Designing a minibinder against a Bacillota minor capsid protein

How can a small protein grip a surface that is both oily and charged? This site on a minor capsid protein from Bacillota mixes hydrophobic side chains with acidic and basic ones, spread over strands and loops. A binder must cover the oily patches without burying charges that have no partner.

Target sequence: MIKPIPKRLLPHNCTYKEYLGNTGEGDEWGADTPLKFVKVEEKTQLKVTSNGREIVGNARLFYDLTNSSGLSDKPVQNSKIIFKDREYRVVDTDVLCGEEDNPHHYEVMLK

Starting binder, 68 residues: GKPETYTFVQVKRNGKNYLYLVDKEPKKGDIVTLTVKGKERKFVVDKVSKYDENSPTYEMYVRLSLKQ

Co-folded model of the target and the binder:
């Protein structure tokens, strides 16, 4: 049996803005939604581009269905996550179960 | 240096996603043998995920589950 992720492993807060689609005036995002008790793992990568070397980053957000708060459903693709004044886009979300059939946590892939 | 990293496979079981620690890194689409509730079963690898020793997933699926 896998227990909920304890809050001591979820030290971060961030802002979620749900992608609402394109309405002809460009893409729209919803209101600022605070997410609390999450873990954001930021990964820095070095890429070579036409402008030379750049530091780029992805992130992975852990949201525990018991101990985190702010989401009513899994994040929608292209939604925004604002963390430490950096803005990420949601690429995908894995809904993961423990040893039981019930969902345990989300792992949200960010770019 | 950097923290030790661990490889997990994500497999589907009864239409739901589960993570299992593996010793050798497979590729998506490979067939792996995993122990589920004391029985060895074969699964198709849906995704390969890596976590370091400080990750909540490693902590919950390996360290804390062993202390139950």
């Amino acid at each position: 049996m896998i227990k909920p992720i304890p809050k001591r492993l979820l030290p971060h807060n961030c802002t979620y803005k749900e992608y609402l689609g394109n309405t002809g005036e460009g893409d729209e995002w919803g209101a600022d939604t605070p997410l609390k008790f999450v873990k954001v793992e930021e990964k820095t990568q070095l890429k070579v581009t036409s402008n030379g070397r750049e530091i780029v980053g992805n992130a992975r957000l852990f949201y525990d269905l018991t101990n985190s708060s702010g989401l009513s459903d899994k994040p929608v693709q292209n939604s925004k996550i604002i963390f430490k004044d950096r803005e990420y886009r949601v690429v995908d979300t894995d809904v993961l179960c423990g040893e039981e059939d019930n969902p345990h946590h989300y792992e949200v892939m960010l770019k | 240096g950097k923290p030790e990293t661990y490889t997990f496979v994500q497999v589907k079981r009864n239409g739901k996603n589960y993570l299992y620690l593996v010793d050798k890194e497979p590729k998506k689409g490979d067939i792996v043998t995993l122990t589920v509730k004391g029985k060895e079963r074969k699964f198709v690898v849906d995704k390969v995920s890596k976590y370091d020793e400080n990750s909540p997933t490693y902590e919950m699926y390996v360290r804390l589950s062993l202390k139950q």

Every structure and outcome here is computed, with effects judged by comparing modelled interfaces rather than by measurement. Each mutant is made from the best design so far, called the reference, and compared with it. Residues belong to the binder unless marked as the target's.

1. What does Q to L at position 68, the binder's tail end, do? Result: it scores level with the reference, which stays. Q68 only grazes target K3, whereas leucine rests against target E99. Meanwhile Y61 loses its contacts with target C97 and H105, so gains and losses may cancel.

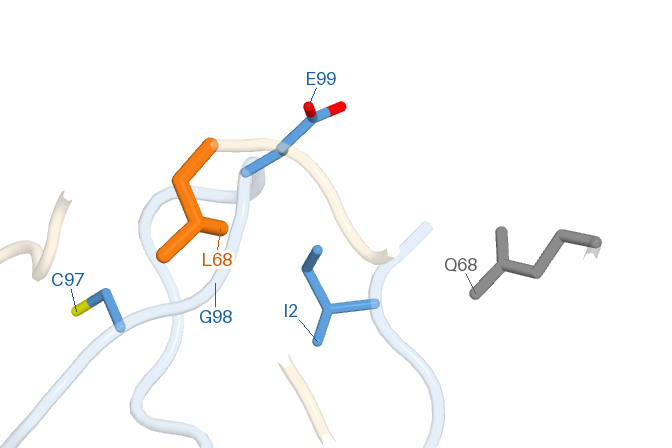
Q to L at position 68, with the old binder overlaid on the new pose, shows the old side chain in gray, the new in orange and target I2, C97, G98 and E99 in blue. Here and below, any dashes link polar atoms that lie close in one sampled model; the discussion ignores those that don't recur across predictions.

2. How does S to Y at position 55, in the loop before the helix, fare? Result: it comes out far behind in the prediction. Serine hydrogen-bonds to target E41, while the mutant cannot be placed reliably on the target. The ring may be too bulky here.

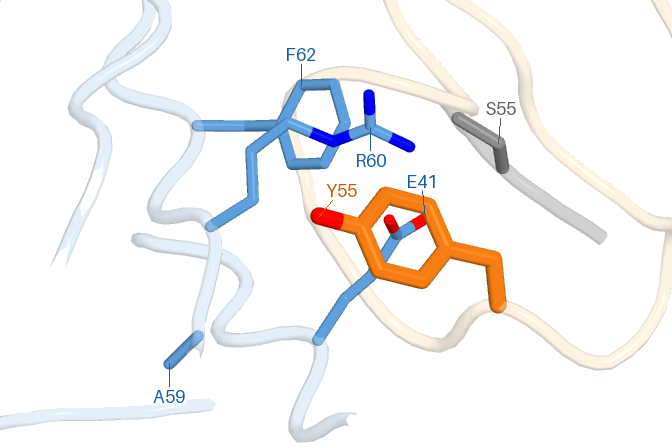
S to Y at position 55 is overlaid on the earlier pose, near target E41, R60 and F62.

3. What about S to R at position 55? Result: this mutant scores far below the reference. Arginine could in principle replace serine's hydrogen bond to target E41 with a salt bridge, but no trustworthy binding arrangement emerges. Both substitutions suggest a shortage of room.

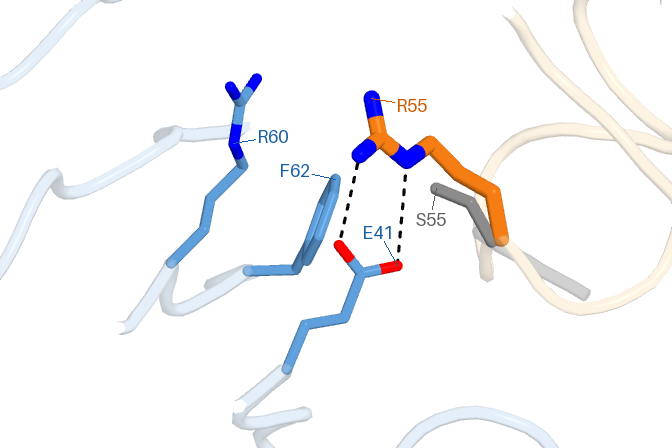
S to R at position 55 is shown with target E41, R60 and F62.

4. What follows from T to I at position 57, in the helix? Result: the mutant is predicted to bind better and becomes the reference. Threonine's hydrogen bond to target E107 gives way to packing against target F62 and H105, whose rings plausibly suit a nonpolar neighbor. Q10 gains a hydrogen bond to target D94, while N17, S55 and Y61 each lose one, so serine's bond to target E41 appears dispensable.

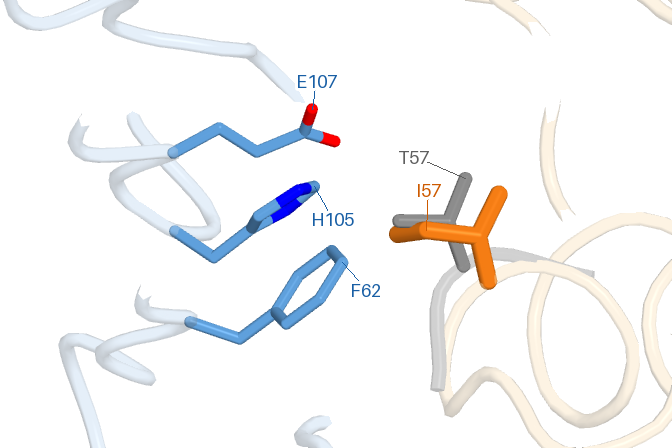
T to I at position 57 is shown with target F62, H105 and E107.

5. Does Y to F at position 58, also in the helix, matter? Result: the prediction hardly moves, and the reference stands. Neither ring keeps a lasting contact with the target, so the hydroxyl probably adds little.

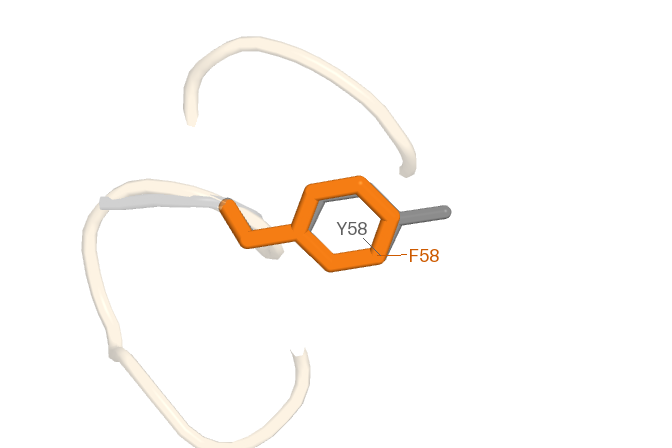
Y to F at position 58 has no target residue near enough to draw.

6. What happens with P to M at position 56, where the helix begins? Result: the mutant falls far behind in the prediction. Proline nestles against target I5, K39 and F62, but with methionine the modelled placement becomes unreliable. A long, flexible chain may be a poor substitute for that compact ring.

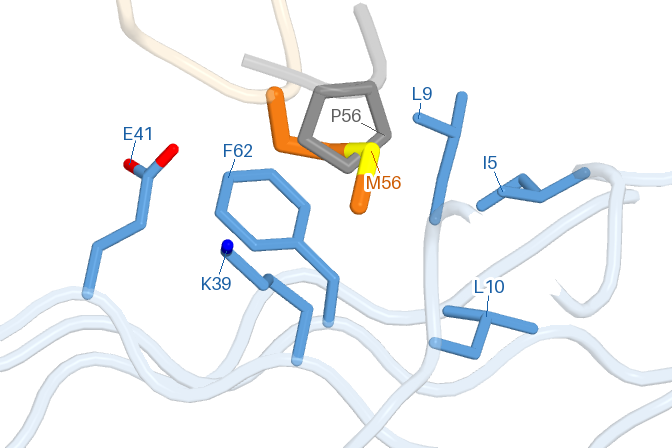
P to M at position 56 is shown with target I5, L9, K39 and F62.

7. And P to L at position 56? Result: it scores far below the reference. Leucine keeps proline's partners, reaches target L9 and makes a backbone hydrogen bond to target E41. However, the binder shifts, and Q10, L19 and K50 lose contacts with target D94, L96 and R60, respectively. Extra local contact seems to cost the wider fit.

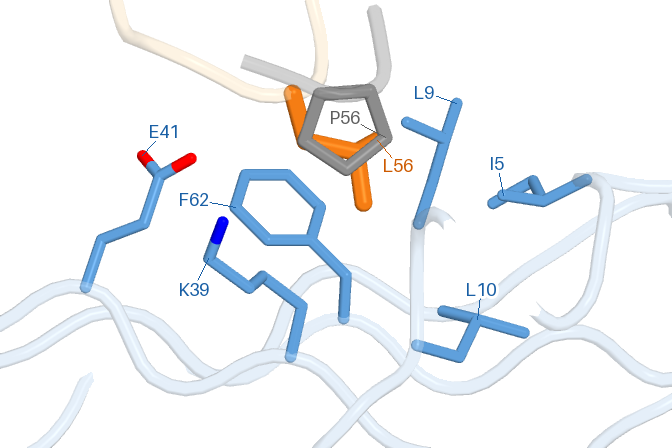
L replaces P at position 56, beside target I5, L9, K39, E41 and F62.

8. How does N to F at position 17, in the second strand, turn out? Result: predicted binding is far worse. Both residues form the same backbone-to-backbone hydrogen bond with target C97, so the contacts do not explain the drop.

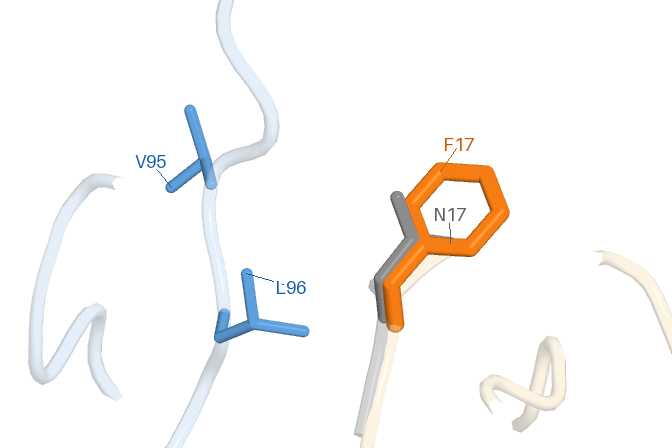
N to F at position 17 is shown with target V95 and L96.

9. What does S to K at position 49, in the fourth strand, bring? Result: it comes out ahead in the prediction and is the new reference. Serine has no consistent partner, whereas lysine forms salt bridges with target D94 and E107 and lies against the latter. Its length and positive charge seem well matched to this acidic patch. K47 also gains a salt bridge to target D92, and N17 regains its hydrogen bond to the backbone of target V95, though Q10 loses its bond to target D94.

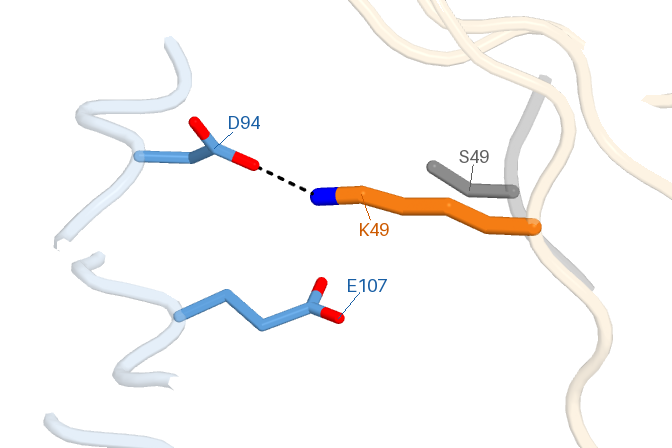
S to K at position 49 is shown with target D94 and E107.

10. Where does N to V at position 17 land? Result: it scores below the reference. The backbone link to target C97 survives, but valine cannot make asparagine's side-chain hydrogen bond to target V95. Q10 regains its bond to target D94, yet D46 nears that same acid and Y18 loses touch with target G98. Since phenylalanine also lost ground when the reference lacked the V95 bond, asparagine's shape or polarity may matter more broadly.

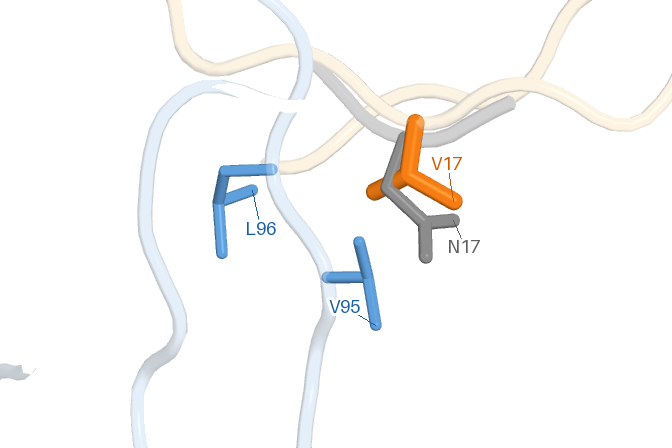
V replaces N at position 17, beside target V95 and L96.

11. What is the effect of Y to I at position 61, in the helix? Result: the mutant is predicted to bind worse. Tyrosine leans on target I2, while isoleucine, probably too short, finds no regular partner. Packing also disappears between K49 and target E107, and between P56 and target I5.

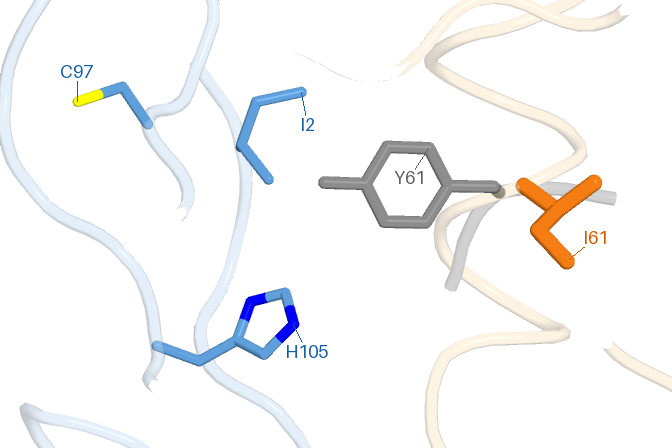
Y to I at position 61 is shown with target I2, C97 and H105.

12. How about Q to H at position 10, in the first strand? Result: it comes out behind in the prediction. Histidine keeps glutamine's contact with target L96 and adds target D94, while Y61 picks up target H105. But N17 loses its bond to target V95, and K49 its packing on target E107. The stiffer ring may unsettle its neighbors.

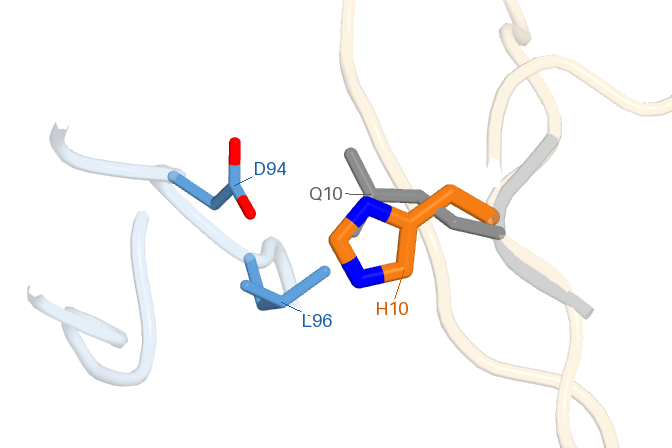
Q to H at position 10 is shown with target D94 and L96.

13. Does K to R at position 50, in the fourth strand, make a difference? Result: the two score about the same, so the reference is kept. Both hydrogen-bond to target R60 through their backbone, which likely explains the tolerance. Y61 gains contact with target H105, without evident benefit.

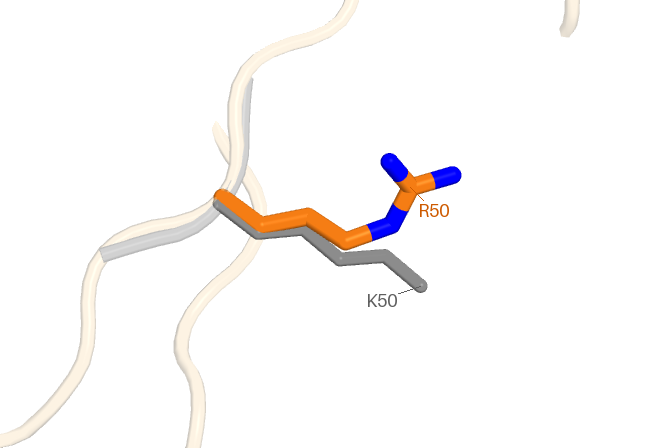
K to R at position 50 appears without target residues, none being close enough to draw.

14. What comes of M to R at position 60, in the helix? Result: the mutant scores far below the reference. Methionine lies against target K3, I5 and P6. Arginine keeps the latter two and hydrogen-bonds to the backbone of target P4, while Y61 gains target H105. A bulky positive group may nonetheless sit badly beside a largely nonpolar stretch that already carries a lysine.

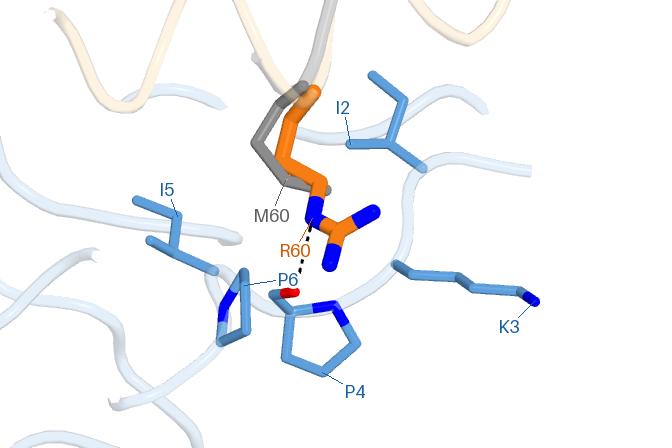
M to R at position 60 is shown with target I2, K3, P4, I5 and P6.

15. What does Y to M at position 61 do? Result: the prediction puts it behind the reference. Methionine only brushes target I2, where tyrosine packs against it, and K49 again loses its packing on target E107. Together with isoleucine, this suggests that nonpolar character alone cannot replace tyrosine's broad ring.

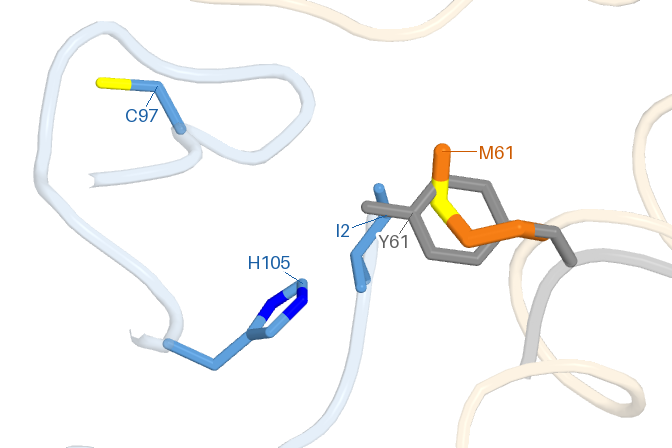
M replaces Y at position 61, beside target I2, C97 and H105.

16. How does M to A at position 60 compare? Result: it scores above the reference and takes its place. Alanine gives up methionine's packing on target K3 and P6, keeps target I5 and gains a backbone-to-backbone hydrogen bond with target K3. E59, Y61 and L64 now pack against target P6, H105 and K3, respectively, and D52 no longer crowds the like charge of target E41. A small side chain apparently lets the helix settle closer, which also fits the arginine result.

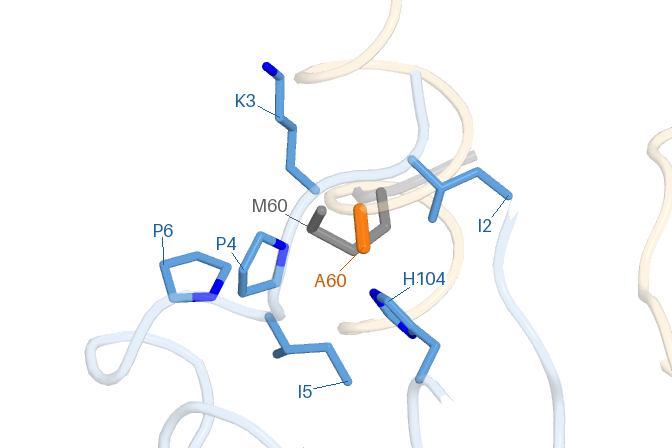
M to A at position 60 is shown with target I2 through P6 and H104.

17. What about N to Q at position 14, in a loop? Result: the prediction is essentially unchanged, and the reference remains. Neither amide holds a persistent target contact, so the extra length seems immaterial.

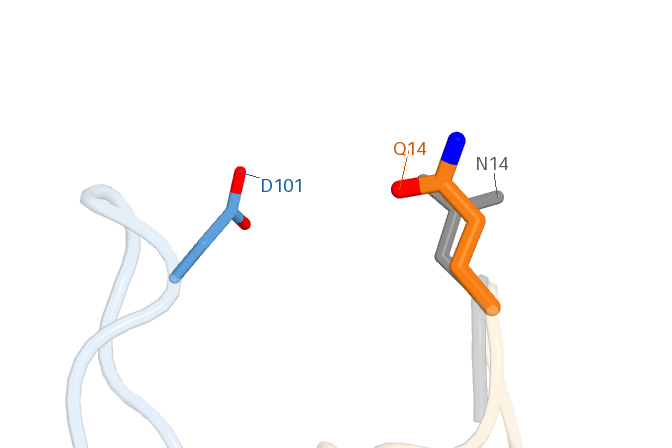
N to Q at position 14 is shown with target D101.

The best design carries three mutations: T to I at position 57, S to K at position 49 and M to A at position 60. It is predicted to bind far better than the starting binder, with a confidently modelled interface.

Final binder: GKPETYTFVQVKRNGKNYLYLVDKEPKKGDIVTLTVKGKERKFVVDKVKKYDENSPIYEAYVRLSLKQ

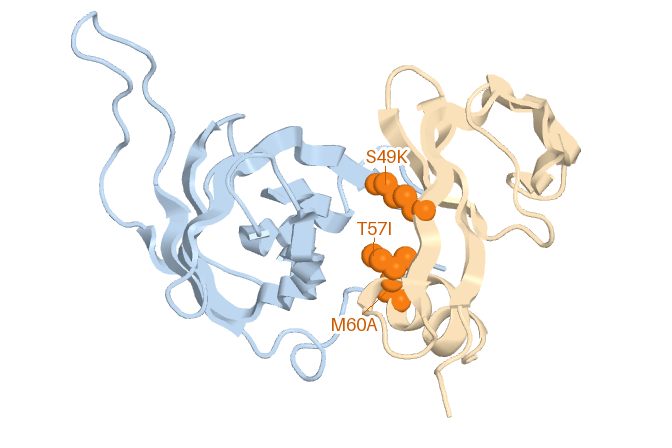
The final complex shows the target in pale blue, the binder in pale orange and the side chains that differ from the start as orange spheres.

What does this target want from a binder? Along the helix, the predictions favor compact proline at 56, nonpolar isoleucine at 57 against target F62 and H105, small alanine at 60 beside the target's N-terminal stretch, and tyrosine at 61 against target I2. In the strands, they favor lysine at 49 facing target D94 and E107, asparagine at 17 and glutamine over histidine at 10.

Other modelled contacts were never tested by mutation. K47 pairs with target D92 and D94, Y51 covers target R60, F62 and E107, and E59 pairs with target R8. K16, Y18 and L19 line the target segment from L96 to D101.

The predictions disfavor large side chains at 55, methionine or leucine at 56, arginine at 60, and the hydrophobic replacements tried at 17 and 61. The swaps tried at 14, 50, 58 and 68 make little difference. Throughout, a new contact is best judged by what happens to the rest of the interface.